Design review of a minibinder against a Moraxellaceae anti-anti-sigma factor

The starting design is a helical minibinder of 90 residues that rests mainly its third and fourth helices on an anti-anti-sigma factor from a Moraxellaceae bacterium. All structures and binding effects here are computational predictions, with no experimental measurement behind them.

Target sequence: MLKKEALHTPVETELSDDSLTLTIKIVGHFNFELAQEFRSSYEDSPAEIYAIDMRNSEYMDSSALGMLMIMRNLLGNDTIISIVNCTPQIEKILYIARLDKLFDIFSQSPKTINNVHQHPSTN

Starting binder sequence: MSEEEYEERVEELRENLNDEEKEVLKEIIESSKDGDDFIDKLLEAIQENPDADSYIQIYLFKVEFAVENNLDDEEAFEKIKEFLEMVLED

The predicted pose of the binder on its target:
């Protein structure tokens, strides 16, 4: 109960049951205002695979690109980092920035799941 | 990007780049064969020197300008070279 107010943070994390995958959910605008929360989300994580979930973010600016570069550097070149559920607009920015050279980038799927088979209610 | 914003970014970089960073940027420009090569070298420099804010600022300029004007890698490369000539001019 002591930290219930923190449920409204702009960065939410979910660690998989096996602790190998950390999903970092961006809520709202992905910009410099998230810098501290974003870094804190992965800095001490035991995970080996990281997914940045853009499902609830419609906007990303150039400062977010810098934050992603810092993450790439801190986690090292061997760590798998995906950016998932990107809108077409965000995907365009990421490719213009050539972050496809450093991250695995996945589009927002309107009706299907591209890389993961999971709950039966989903196509 | 307005002319005023462009000039402000040039001036900010001129004030903040140290001699070592200027030399690295000159080498990247001179050695790059095309826009893809330029981006590879710039990203490598950023990864090797994460505290070099100036490299990140140049990367961000390239991205913002390319997005705003719908430029491909080669068009953006020509524009970034013009920008850096003004930044590195001394």
């Amino acid at each position: 109960m002591l930290k219930k107010e923190a449920l409204h943070t702009p960065v939410e994390t979910e660690l998989s049951d096996d602790s190998l995958t950390l999903t970092i959910k961006i809520v709202g605008h992905f910009n410099f205002e998230l810098a501290q929360e974003f870094r804190s989300s992965y800095e001490d994580s035991p995970a080996e695979i990281y997914a940045i979930d853009m499902r609830n973010s419609e906007y990303m600016d150039s400062s977010a690109l810098g934050m992603l570069m810092i993450m790439r550097n801190l986690l090292g070149n061997d760590t798998i980092i995906s950016i998932v559920n990107c809108t077409p607009q965000i995907e365009k920015i990421l490719y213009i920035a050539r972050l496809d050279k450093l991250f695995d980038i996945f589009s927002q799927s309107p009706k299907t799941i591209n890389n993961v088979h999971q709950h039966p209610s989903t196509n | 990007m307005s002319e005023e914003e462009y000039e402000e970014r040039v001036e900010e970089l001129r004030e903040n780049l140290n001699d070592e960073e200027k030399e690295v940027l000159k080498e990247i420009i001179e050695s790059s064969k095309d826009g893809d090569d330029f981006i590879d070298k710039l990203l490598e420099a950023i990864q090797e020197n994460p505290d070099a804010d100036s490299y990140i600022q140049i990367y961000l300029f390239k991205v913002e300008f390319a997005v705003e004007n719908n430029l491909d890698d080669e068009e953006a490369f020509e524009k970034i070279k013009e920008f850096l000539e003004m930044v590195l001019e001394d």

On binder helix 3, D36 and D40 form salt bridges with the target's basic R98 and K101, while I39, L43 and I46 lie against its R98, M69 and L102. On helix 4, Y59, L60, V63 and V67 cover target L65, I96 and A97, and E64 hydrogen-bonds to target S62. Every substitution is in the binder and is made on the parent sequence, meaning the best design so far.

The first mutant changes N to S at position 49, in a loop, and F to A at position 65, in helix 4. Neither original residue has a steady target contact. The pair is predicted to boost binding and enters the parent sequence. S49 only grazes target N73, A65 makes no steady contact, and binder P50 and K62 lose contacts, so the interface does not explain the gain.

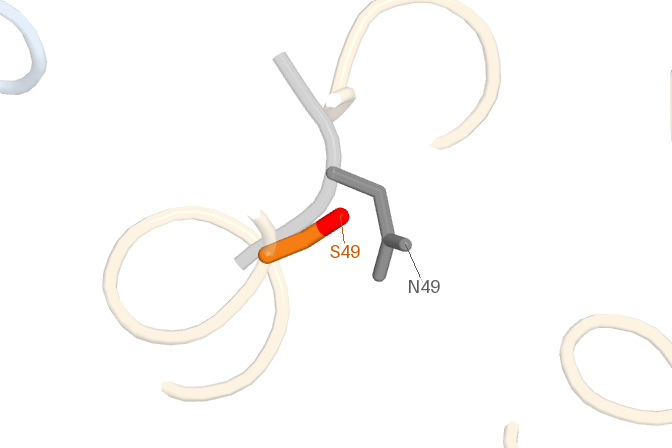
N to S at position 49, with the old side chain gray and the new one orange; target residues, blue in these close-ups, are too distant to be drawn here. In every panel, a dashed line is a polar contact in that particular model; some don't hold up in repeat predictions, and the text doesn't count them.

The next mutant combines Q to F at position 47, Y to V at 59, E to G at 64 and V to D at 67. The original residues touch target L102, M69 and A97, S62, and I96, respectively. Predicted recognition of the target is far poorer, and no reliable binding pose emerges. Lost hydrogen bonds and a charge beside I96 are plausible causes, but they cannot be separated.

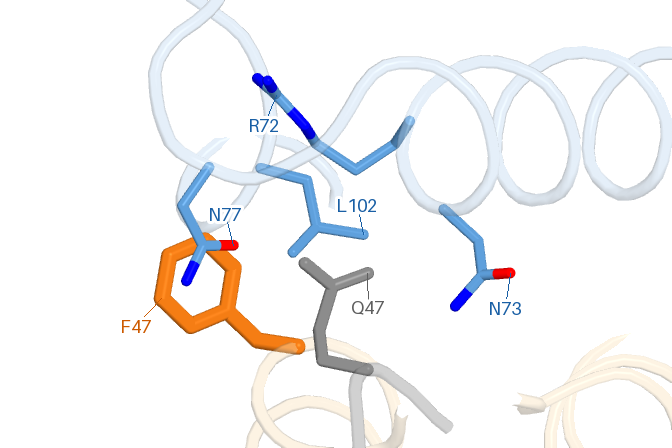
Q to F at position 47, with target R72, N73, N77 and L102.

Another mutant makes I to L at position 39, L to I at 43, L to I at 60 and E to F at 64. In the parent sequence, position 39 meets target R98, 43 meets K101, 60 spans S62, L65 and G66, and 64 hydrogen-bonds to S62. The mutant is computed to be far worse. I43 shifts to target R98 and L102, I60 loses L65, F64 cannot make the hydrogen bond, and binder D36 loses its bridge to R98. Side-chain shape may matter here as much as hydrophobicity.

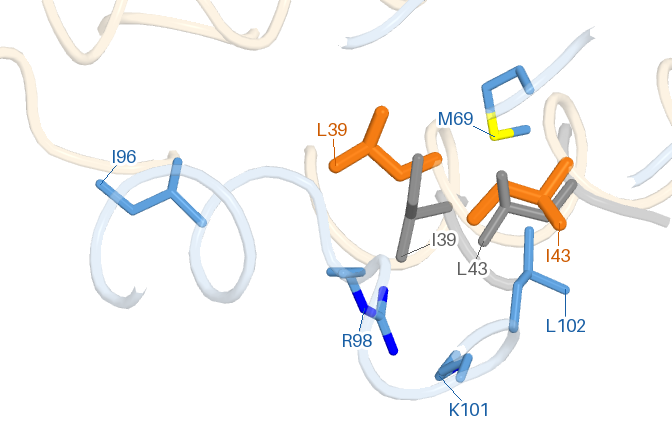
L to I at position 43 and I to L at 39, with target M69, I96, R98, K101 and L102.

Next come D to S at position 36, D to L at 40, I to V at 46 and L to Y at 60. The aspartates pair with target R98 and K101, I46 touches M69 and N73, and L60 lies over G66. Modelled association seems to deteriorate sharply, leaving no dependable pose. Removing both charges or crowding the surface at G66 could each contribute.

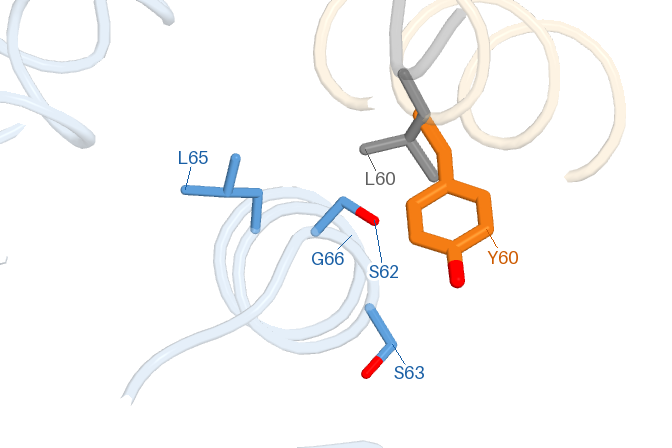
L to Y at position 60, with target S62, S63, L65 and G66.

L to D at position 43 is paired with V to I at 67, replacing residues that rest on target K101 and I96. The predicted effect is a large reduction in binding. I67 keeps I96, but D43 sits against target L102 and binder I46 loses M69. A carboxylate among nonpolar side chains is the likelier culprit, though it is not tested alone.

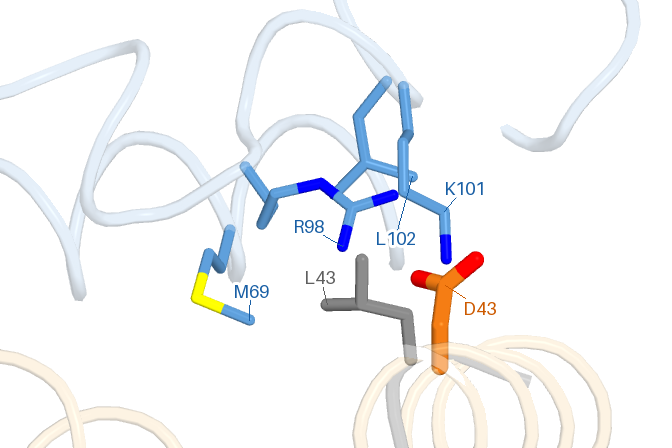
L to D at position 43, with target M69, R98, K101 and L102.

L to V at position 43 alters only the leucine that lies against target K101. In this mutant, predicted recognition is far poorer. V43 touches target L102 instead. Since valine is also nonpolar, the position probably needs reach as well as hydrophobicity.

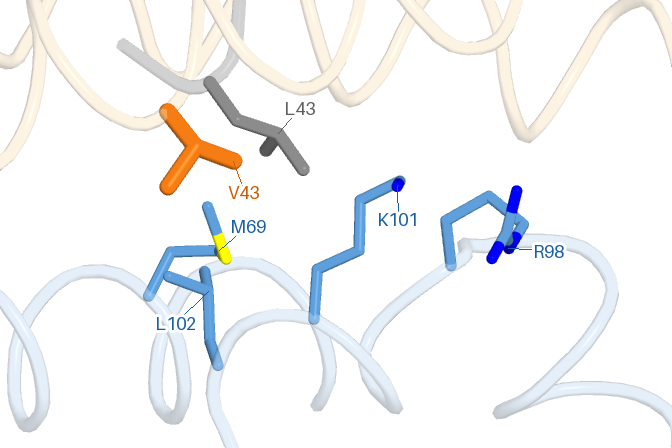
L to V at position 43, with target M69, R98, K101 and L102.

D to E at position 36 lengthens the acid that bridges both target R98 and K101. Against the parent sequence, the prediction is worse. E36 keeps only the R98 bridge, which suggests that the shorter aspartate places its charge better between the two.

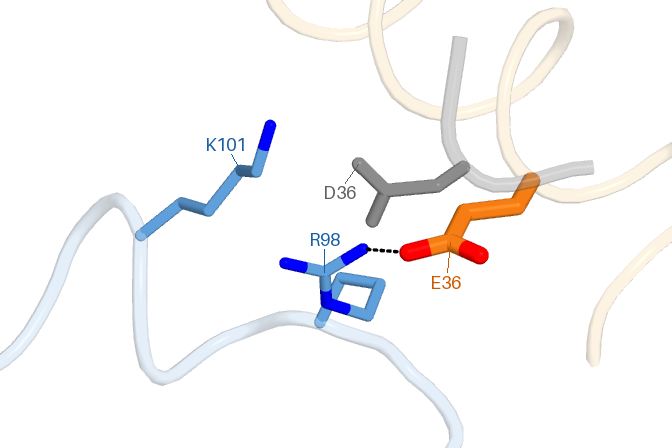
D to E at position 36, with target R98 and K101.

The following mutant has L to A at position 43 and S to K at 49, where the old residues contact target K101 and skim N73. Its computed association seems to deteriorate greatly. A43 touches target L102, K49 makes a backbone hydrogen bond to N73, and binder Y59 and L60 gain contacts. However, binder I46, L60 and V63 lose packing on target M69, S62 and L65. As with valine, a short residue at 43 may leave the interface underfilled.

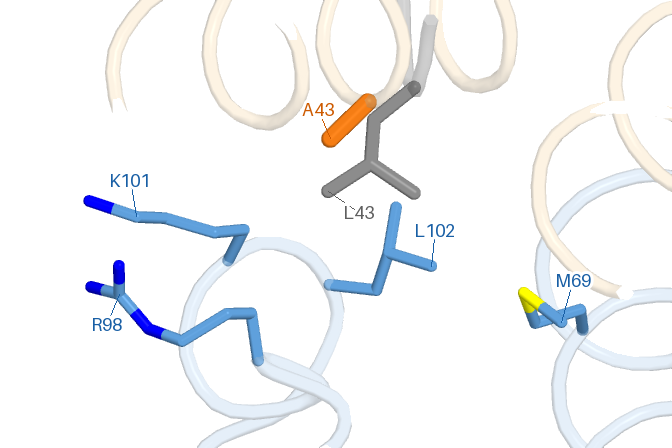
L to A at position 43, with target M69, R98, K101 and L102.

L to N at position 60 replaces the leucine covering target S62, L65 and G66. This is predicted to reduce binding severely, and the model finds no convincing pose. Asparagine is similar in size but polar, so this patch probably needs a nonpolar cover.

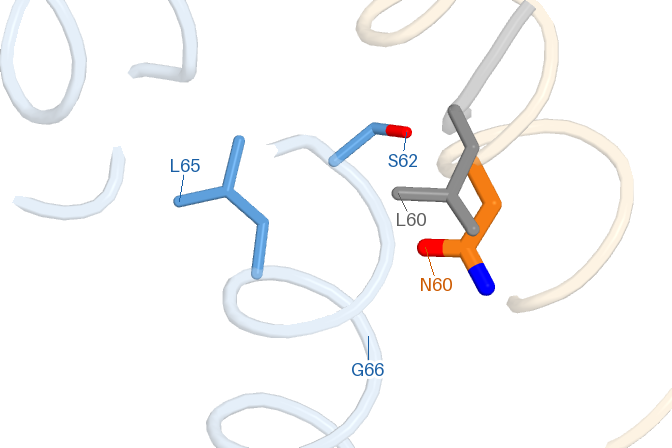
L to N at position 60, with target S62, L65 and G66.

A further mutant carries I to Y at position 39, Y to D at 59, A to E at 66 and V to T at 67. I39 rests on target R98 and Y59 on M69 and A97, while A66 grazes I96 and V67 packs against it. Modelled recognition is far poorer, with no trustworthy pose. Two acids and a hydroxyl are probably ill suited to this nonpolar surface, though no single substitution can be blamed.

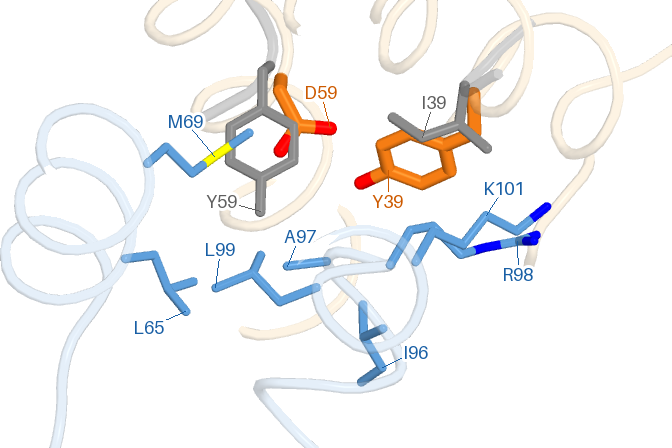
Y to D at position 59 and I to Y at 39, with target L65, M69, I96, A97, R98, L99 and K101.

D to E at position 36 returns, alongside I to R at 39, I to N at 46 and V to I at 63. The first two original residues engage target R98, I46 lies on M69, and V63 meets L65 and A97. The prediction is far worse than for the parent sequence, and the pose is unresolved. E36 is already unfavorable alone, and an arginine facing R98 and an amide facing M69 may add to the cost.

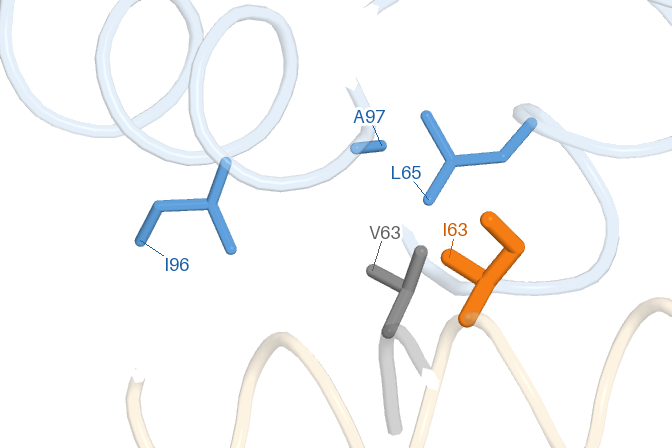
V to I at position 63, with target L65, I96 and A97.

I to M at position 39 comes with A to V at 66. I39 lies against target R98, and A66 hardly reaches I96. Predicted association seems to improve, and both substitutions join the parent sequence. M39 keeps R98 and V66 now packs against I96. Binder D36, Q47 and E68 gain hydrogen bonds, while the D40 bridge to target K101 and some packing by L60 and V63 disappear. Better coverage of I96 is a plausible reason, but the credit belongs to the pair.

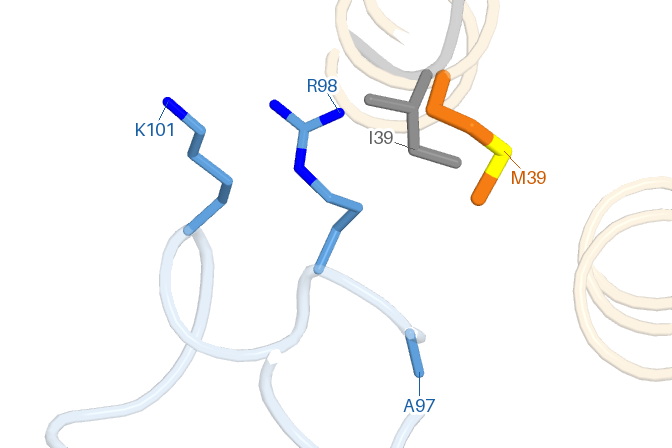
I to M at position 39, with target A97, R98 and K101.

V to L at position 67 enlarges a residue that now only brushes target I96. The substitution is predicted to boost binding and is carried forward. L67 packs against I96, so the longer nonpolar side chain probably closes a gap.

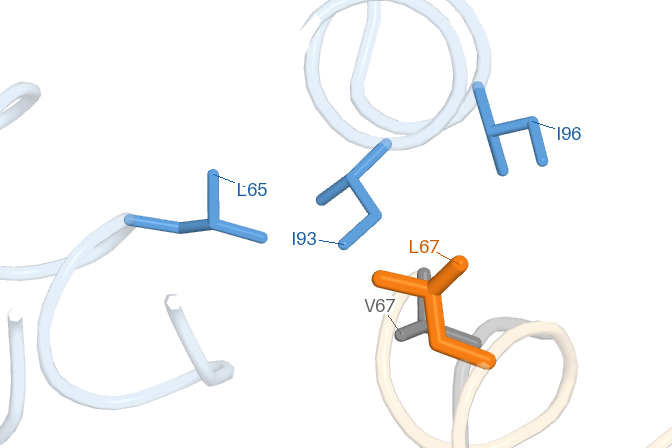
V to L at position 67, with target L65, I93 and I96.

The next mutant combines L to M at position 43, A to P at 52, L to M at 71 and D to E at 73. L43 touches target K101 and the A52 backbone hydrogen-bonds to target N73, while the other two have no steady contact. Predicted recognition is better, and all four enter the parent sequence. M43 spans target M69, R98 and L102, P52 rests on N73, and positions 71 and 73 still lack steady contacts. The binder's I46 and Q47 backbones bond to N73 and L60 regains S62, while hydrogen bonds to target N77 and from binder E68 are lost. Methionine's reach is an attractive explanation, but it is not isolated.

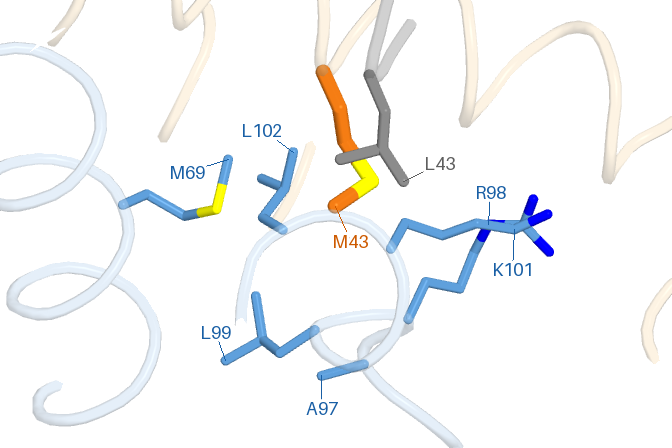
L to M at position 43, with target M69, A97, R98, L99, K101 and L102.

M to K at position 43 replaces the side chain spanning target M69, R98 and L102. This mutant is computed to be far worse than the parent sequence. K43 hydrogen-bonds to the R98 backbone but loses the packing. Length alone is apparently insufficient when it brings a positive charge to a nonpolar site with basic neighbors.

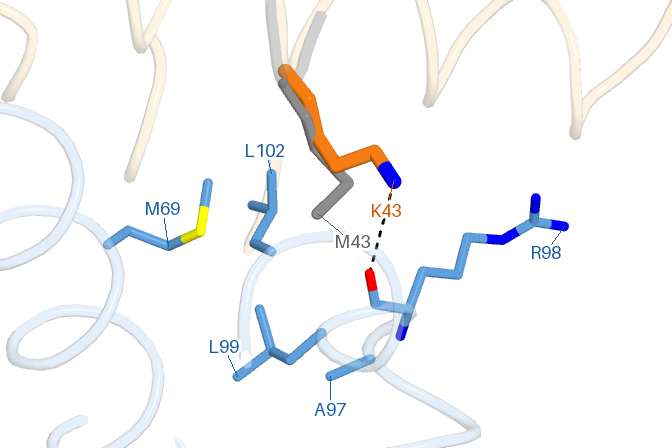
M to K at position 43, with target M69, A97, R98, L99 and L102.

M to V at position 43 is combined with P to K at 52, affecting the same three target contacts and the one with N73. Modelled association seems to deteriorate markedly. K52 still meets N73, but V43 keeps only L102, binder M39 loses R98, and the backbone bonds to N73 give way to one with N77. This agrees with the earlier valine result, although K52 may contribute.

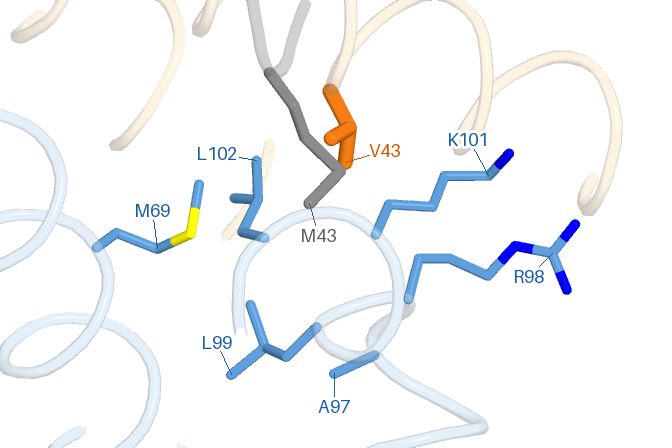
M to V at position 43, with target M69, A97, R98, L99, K101 and L102.

Q to M at position 47 accompanies Y to L at 59. Q47 touches target R72, N73 and L102, while Y59 lies on M69 and hydrogen-bonds to the A97 backbone. The pair is predicted to reduce binding greatly. M47 adds N77 but loses the backbone bond to N73, and L59 only skims A97. New contacts from binder K62 and V63 evidently do not compensate. Losing tyrosine's ring and hydroxyl is a likely cause, though the two substitutions are not separated.

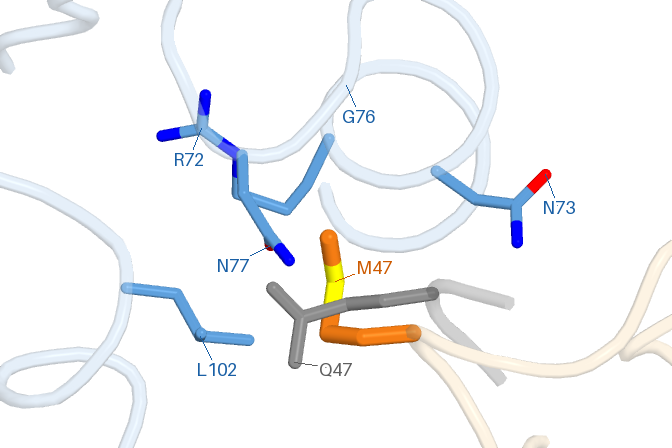
Q to M at position 47, with target R72, N73, G76, N77 and L102.

The best design is therefore the mutant that introduces M43, P52, M71 and E73, on top of S49, A65, M39, V66 and L67. It is predicted to bind far better than the starting design, with a confidently modelled interface.

Final binder sequence: MSEEEYEERVEELRENLNDEEKEVLKEIIESSKDGDDFMDKLMEAIQESPDPDSYIQIYLFKVEAVLENNMDEEEAFEKIKEFLEMVLED

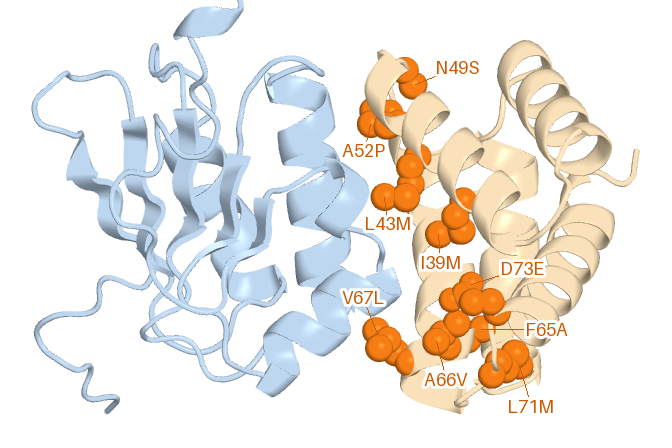
The final complex, with the target pale blue, the binder pale orange and side chains that differ from the start as orange spheres.

For this target, the predictions favor a nonpolar center with polar contacts at its edges. The clearest single-substitution evidence supports a long, uncharged side chain at binder position 43, between target M69, R98 and L102; leucine at 60, over L65 and G66; leucine at 67, against I93 and I96; and aspartate at 36, beside R98. Evidence from combined substitutions supports keeping M39 and D40 on target R98, I46 and Y59 on M69, Q47 by N73, V63 on A97, E64 on S62 and V66 on I96. The predictions argue against short, beta-branched or charged residues at 43, a polar residue at 60 and a longer acid at 36, and, less directly, against losing the tyrosine at 59 or placing charges against target I96.